A binder for this site on bacterial nodulation protein L has to cover a chemically mixed surface, where short strands and loops set hydrophobic side chains beside charged ones and exposed backbone. The problem is to bury the greasy parts without leaving polar groups unpartnered.

Target sequence: MNILERMRAGELIFDTDPEYPSLYAEFEKTMKLVAQLNSGYHTPEEIRDLLGRIWGQPLDESVRMFPPFYTNFGKFTRVGRGVFINFGCTFLDRGGITLEDGVFIGPGVLLVTENHPEQPAVRRNVYAKPIVVGHGVWIGAGAVILPGVTIGEHAVVGAGAIVTKDVPAGVIVAGNPARIVRSIKTE

The starting design is a 67-residue, three-helix minibinder: MTEKEKELKEKLKKAILDFFDDYNDGDEEFYEEIKEMLDEWSLKELIAQAKLLAKQSKEFYEEVFGN

All structures and binding outcomes here are computed from models of the interface, and none is measured. Each mutant is built on the running best and compared with it.

The first mutant is Y23W. The binder's Tyr23, in helix 1, lies against target Lys165, Pro168, Arg179 and Ile180. It hydrogen-bonds to the backbone of Asp166 and, through its own backbone, to Lys165. Predicted binding is much weaker. No reliable pose emerges, possibly because the larger indole fits poorly in place of the phenol.

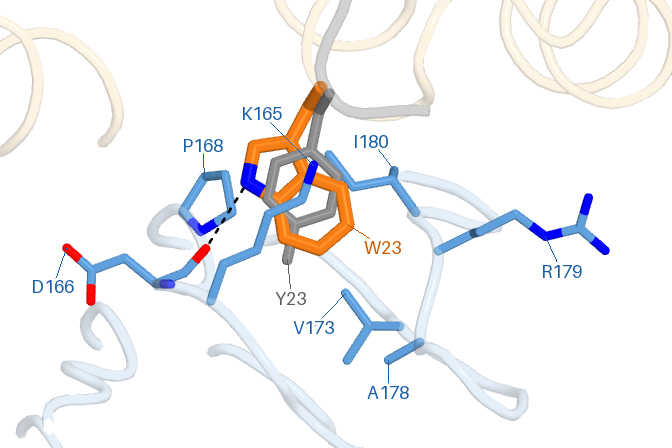
Y23W near target Lys165, Asp166, Pro168 and Ile180, with the old side chain gray, the new one orange and target residues blue. Each close-up shows one of several predicted models, with close polar atoms joined by dashes; the text counts only contacts that most of the models share.

Q56M replaces a helix 3 glutamine that rests on target Pro168 and Ala169 and hydrogen-bonds to the backbone of Val167 and Ala169. Computed binding goes down. The placement is uncertain, but methionine lacks the amide that pairs with this loop's backbone, a plausible cause.

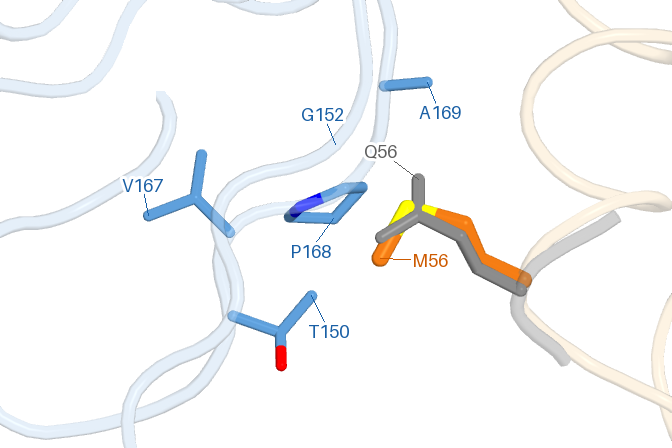
Q56M beside target Val167, Pro168 and Ala169.

Y23I puts a branched aliphatic side chain in place of the ring between target Pro168 and Ile180. The mutant is predicted to bind far worse and has no dependable pose. Hydrophobicity alone seems insufficient, as isoleucine has neither tyrosine's reach nor its hydrogen-bond donor.

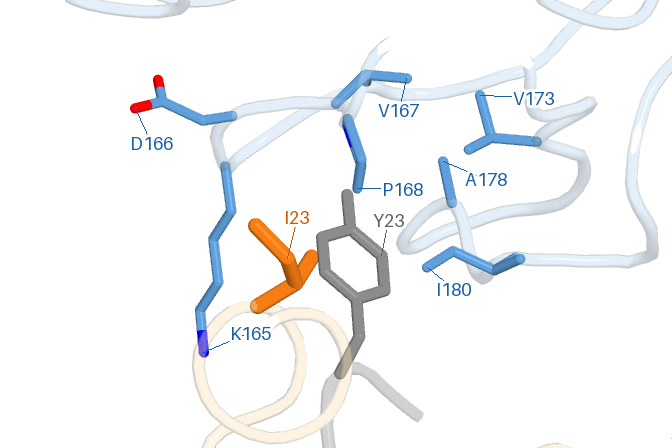
Y23I among target Asp166, Pro168, Val173 and Ile180.

Y23D swaps the same tyrosine, which sits near target Lys165 and Arg179, for a small acid. The predicted effect is strongly negative. The model cannot settle on a complex. Despite the nearby positive charges, aspartate probably leaves hydrophobic surface uncovered and is costly to bury.

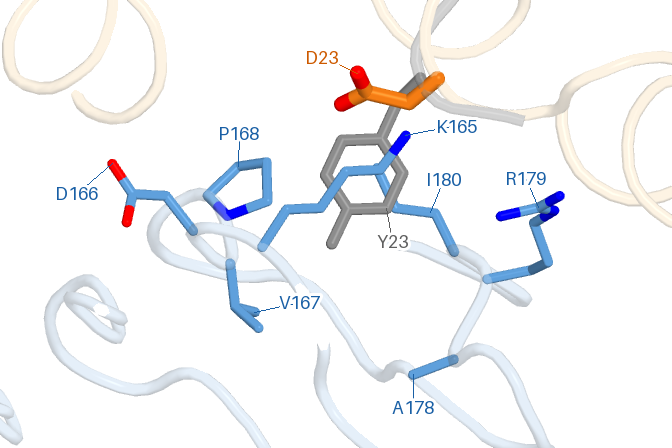
Y23D laid onto the earlier design's pose, with target Lys165, Asp166, Pro168 and Arg179.

In helix 3, L52Q changes a leucine that leans on target Glu153 and Ala169. The edit is predicted to diminish binding. With no trustworthy pose to inspect, a reasonable guess is that a polar amide covers this patch less well than a nonpolar side chain.

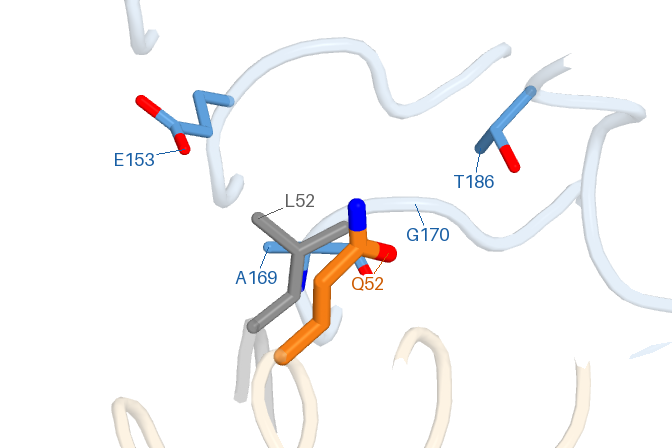
L52Q near target Glu153, Ala169 and Thr186.

N24D converts a helix 1 amide to an acid. The binder's Asn24 touches target Arg179 and Ile180 and hydrogen-bonds to the Ile180 backbone. Predicted binding is weaker, and the pose is unresolved. Aspartate cannot donate a side-chain hydrogen bond, which may matter more than any attraction to the arginine.

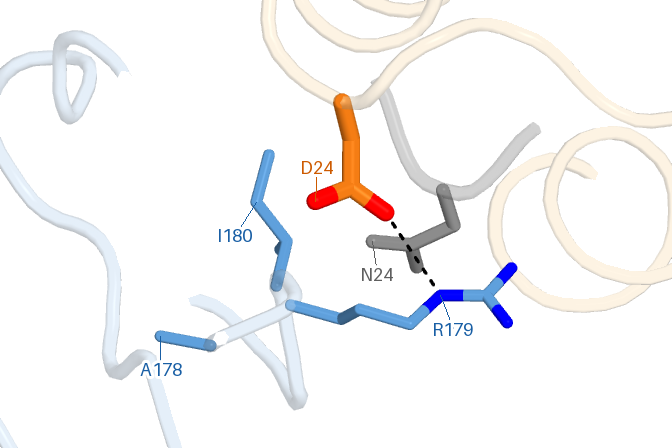
N24D next to target Ala178, Arg179 and Ile180.

F19H alters a helix 1 phenylalanine whose only target partner is Pro168. This mutant is predicted to bind worse. It yields no firm placement, so the cause is unclear, though the smaller, more polar ring may pack less well within the binder or against the target.

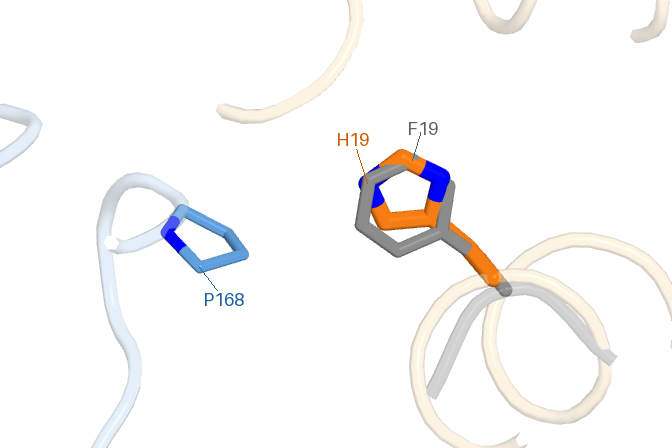
F19H with target Pro168.

Q49D shortens and charges a helix 3 glutamine that hydrogen-bonds to the target's Ala169 backbone and to Ser183, which it also rests against. Computed binding goes down sharply. No convincing complex is found. Aspartate likely falls short of these partners and would be repelled by a backbone carbonyl.

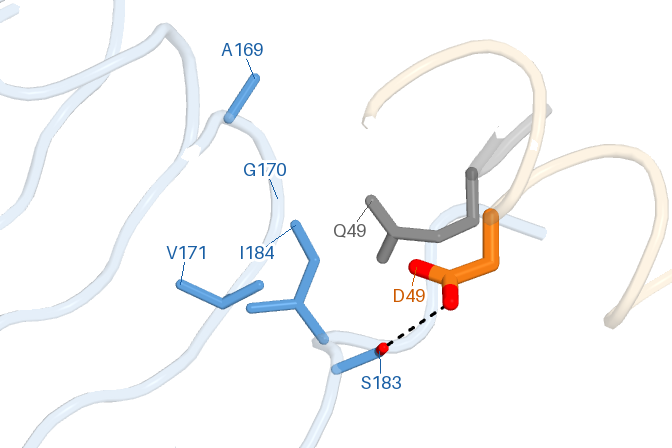
Q49D among target Ala169, Gly170, Val171 and Ser183.

M37Q exchanges a helix 2 methionine, in contact with target Arg182 and Ser183, for a polar residue of similar length. Predicted binding is stronger, and the mutant becomes the running best. Gln37 keeps those contacts and adds a hydrogen bond to the Ser183 backbone, while the binder's Lys44 leaves target Glu187. The amide probably satisfies a backbone group that methionine only covers.

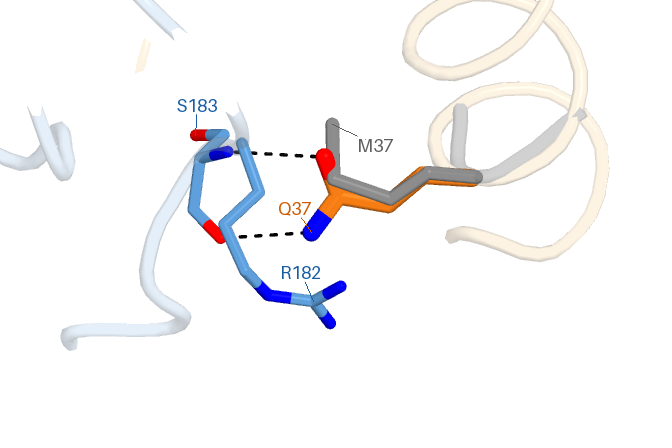
M37Q against target Arg182 and Ser183.

Y23W is now tried with Gln37 in place. Here the binder's Tyr23 keeps its earlier partners and also presses on target Asp166. The predicted effect is negative. Trp23 retains the packing and hydrogen bonds and extends to target Val173 and Ala178, so the contacts do not explain the loss. Touching more residues need not mean a better fit.

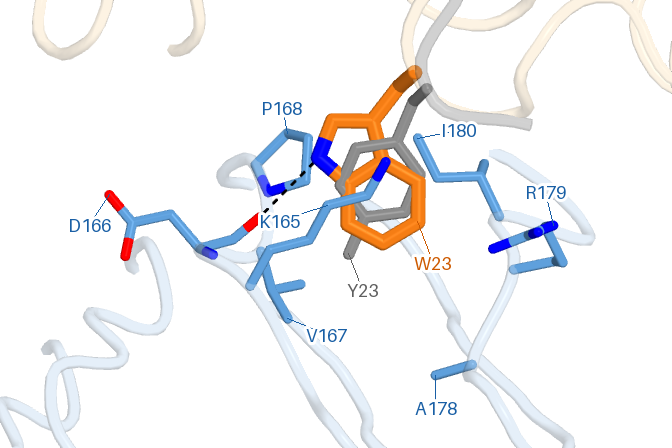
Y23W in the Gln37 design, with target Lys165, Asp166, Pro168 and Ala178.

Q56M also returns on this background, where the binder's Gln56 touches target Pro168 and Ala169 and hydrogen-bonds to the Ala169 backbone. Predicted binding is far weaker. Met56 keeps the packing and reaches target Gly152, but the hydrogen bond is gone. Elsewhere the binder's Phe20 loses Ser183 and its Trp41 loses Ile184 and Lys185, although its Lys44 gains a salt bridge to Glu187. The amide may help hold the whole binder in register.

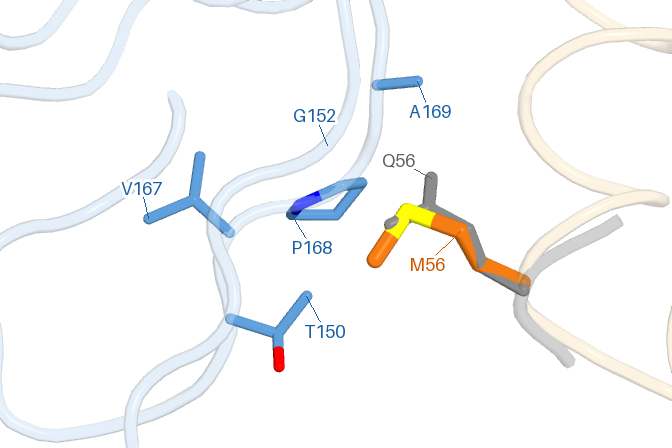
Q56M in the Gln37 design, with target Gly152, Pro168 and Ala169.

N24M puts a longer, nonpolar side chain where asparagine meets target Arg179 and hydrogen-bonds to the Ile180 backbone. The edit is predicted to diminish binding greatly, and the model offers no secure pose. Like aspartate, methionine has no side-chain donor, which suggests that the strand backbone needs the amide.

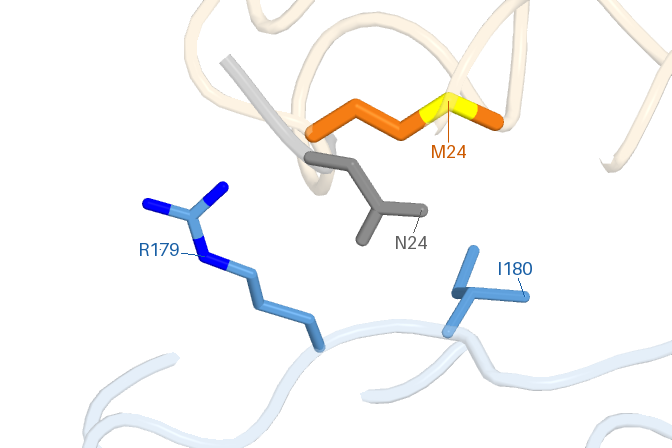
N24M beside target Arg179 and Ile180.

Y23R replaces the tyrosine lying across target Lys165, Asp166, Pro168, Arg179 and Ile180 with a long cation. Computed binding goes down steeply. The binder's position is left in doubt. Arginine can donate hydrogen bonds, but it would probably match the hydrophobic surface poorly and crowd the target's positive charges.

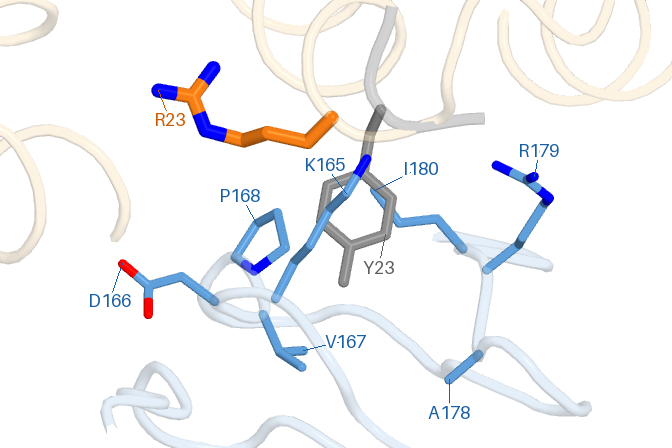
Y23R among target Lys165, Asp166, Pro168 and Arg179.

D25Y changes the loop residue after helix 1, an aspartate that forms a salt bridge with target Arg179. The mutant is predicted to bind much worse. Tyr25 lies against Arg179 and Lys165 and hydrogen-bonds to the latter. Meanwhile the binder's Phe20 loses packing on target Ser183, and its Trp41 and Glu45 on Lys185. The new contacts apparently cannot make up for the missing charge pair and these distant losses.

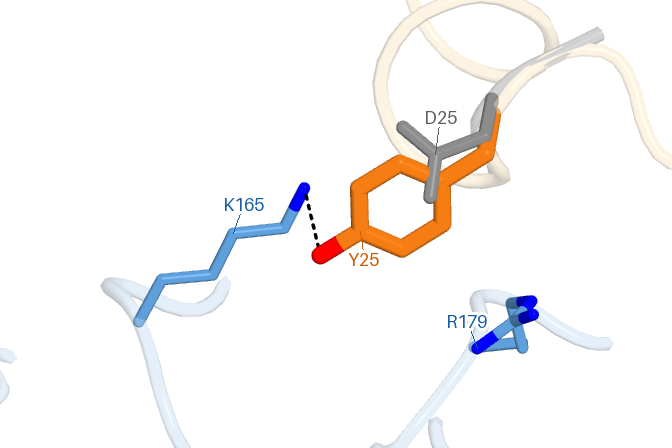
D25Y with target Lys165 and Arg179.

F19W enlarges the ring that touches target Pro168. Predicted binding is essentially unchanged, and the running best stays. Trp19 has no persistent target contact, and the binder's Phe20 and Leu52 slip off Ser183 and Ala169, respectively. Taken with the histidine result, this suggests that a large hydrophobic ring matters more here than the proline contact itself.

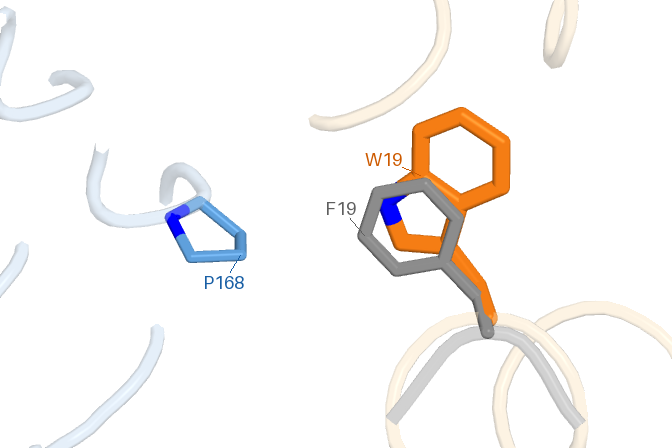
F19W near target Pro168.

K55Q neutralizes a helix 3 lysine that forms a salt bridge with target Glu153. Computed binding goes down. Gln55 only grazes the glutamate, and the binder's Phe20 loses Ser183 while its Trp41 loses Ile184 and Lys185. The charge pair likely steadies this edge of the interface.

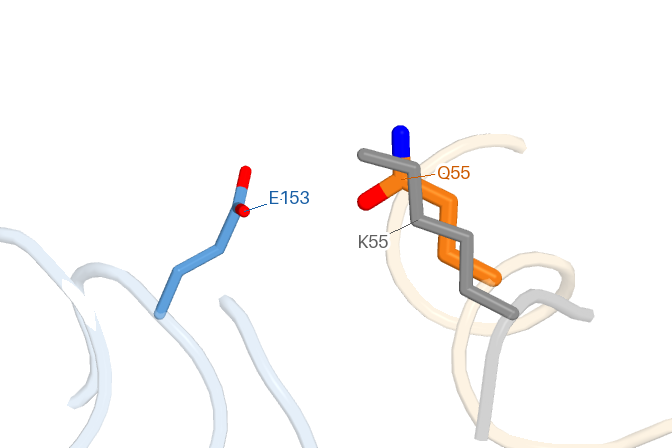
K55Q opposite target Glu153.

F20Y adds a hydroxyl to a helix 1 ring that sits on target Val171, Ile180 and Ser183. The edit is predicted to boost binding and joins M37Q in the running best. Tyr20 keeps the packing and hydrogen-bonds to Ser183. The binder's Gln49 gives up its own bond to that serine and gains contact with Gly170, and its Phe30 leaves Arg179. Tyrosine seems to suit a hydrophobic patch with a polar rim.

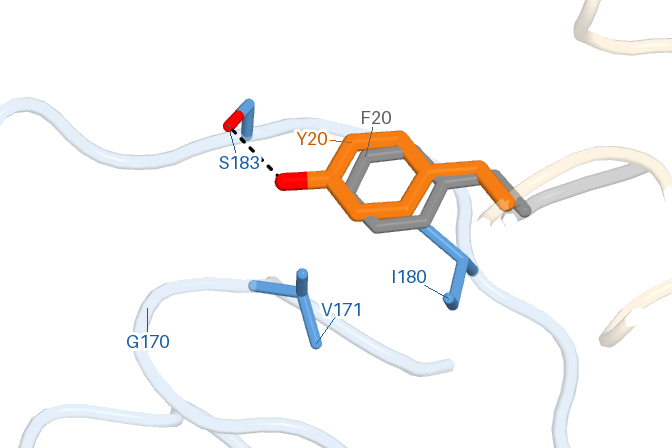
F20Y among target Gly170, Val171, Ile180 and Ser183.

F30L trims a helix 2 phenylalanine that now touches only target Val181. The predicted effect is positive, and the edit is carried forward. Leu30 meets both Val181 and Arg179, and the binder's Asn24 trades its packing on Arg179 for a hydrogen bond from its own backbone. The smaller side chain may let the binder settle more snugly along the strand.

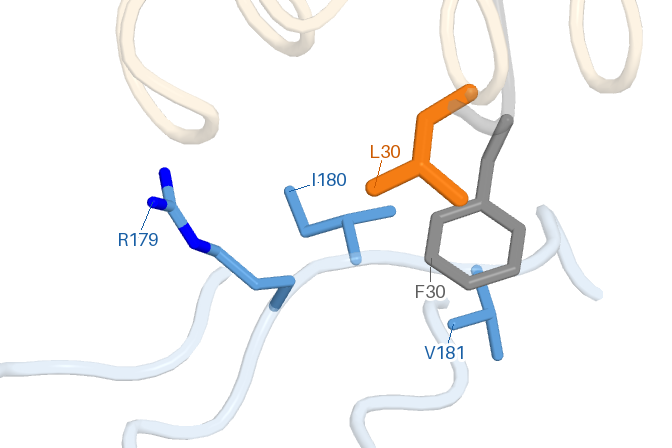
F30L against target Arg179, Ile180 and Val181.

The best design overall combines M37Q, F20Y and F30L. It is predicted to bind far better than the start, with a confidently modelled interface.

Final sequence: MTEKEKELKEKLKKAILDFYDDYNDGDEELYEEIKEQLDEWSLKELIAQAKLLAKQSKEFYEEVFGN

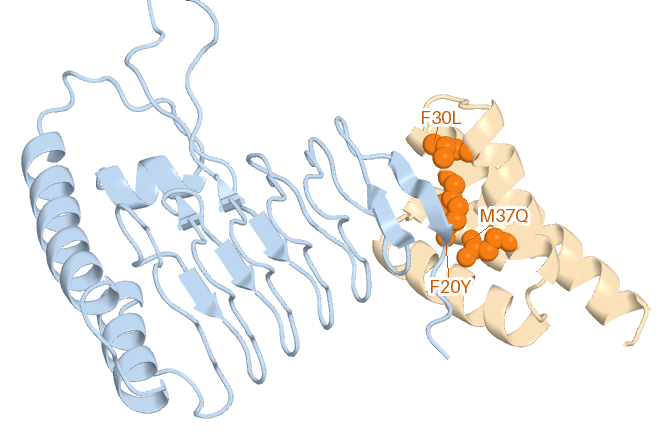
The final complex, with the target pale blue, the binder pale orange and the side chains that differ from the start as orange spheres.

The predictions favor a binder that covers the target's Pro168, Val171, Ile180 and Val181 while pairing with the polar groups around them. Tyrosine is preferred at binder position 23 over every larger, aliphatic or charged replacement tried, and at 20, where it reaches target Ser183. Leucine suits 30 and 52, and 19 takes phenylalanine or tryptophan.

Target backbone calls for amides: binder Asn24 at Ile180, Gln37 at Ser183, and Gln49 and Gln56 at Ala169. The models also favor keeping binder Lys55 opposite Glu153, and aspartate over tyrosine at 25, although its salt bridge to Arg179 is not among the final contacts. They argue against turning backbone-bonding amides into acids or methionine, putting polar side chains at 19 or 52, and adding bulk merely to touch more of the target.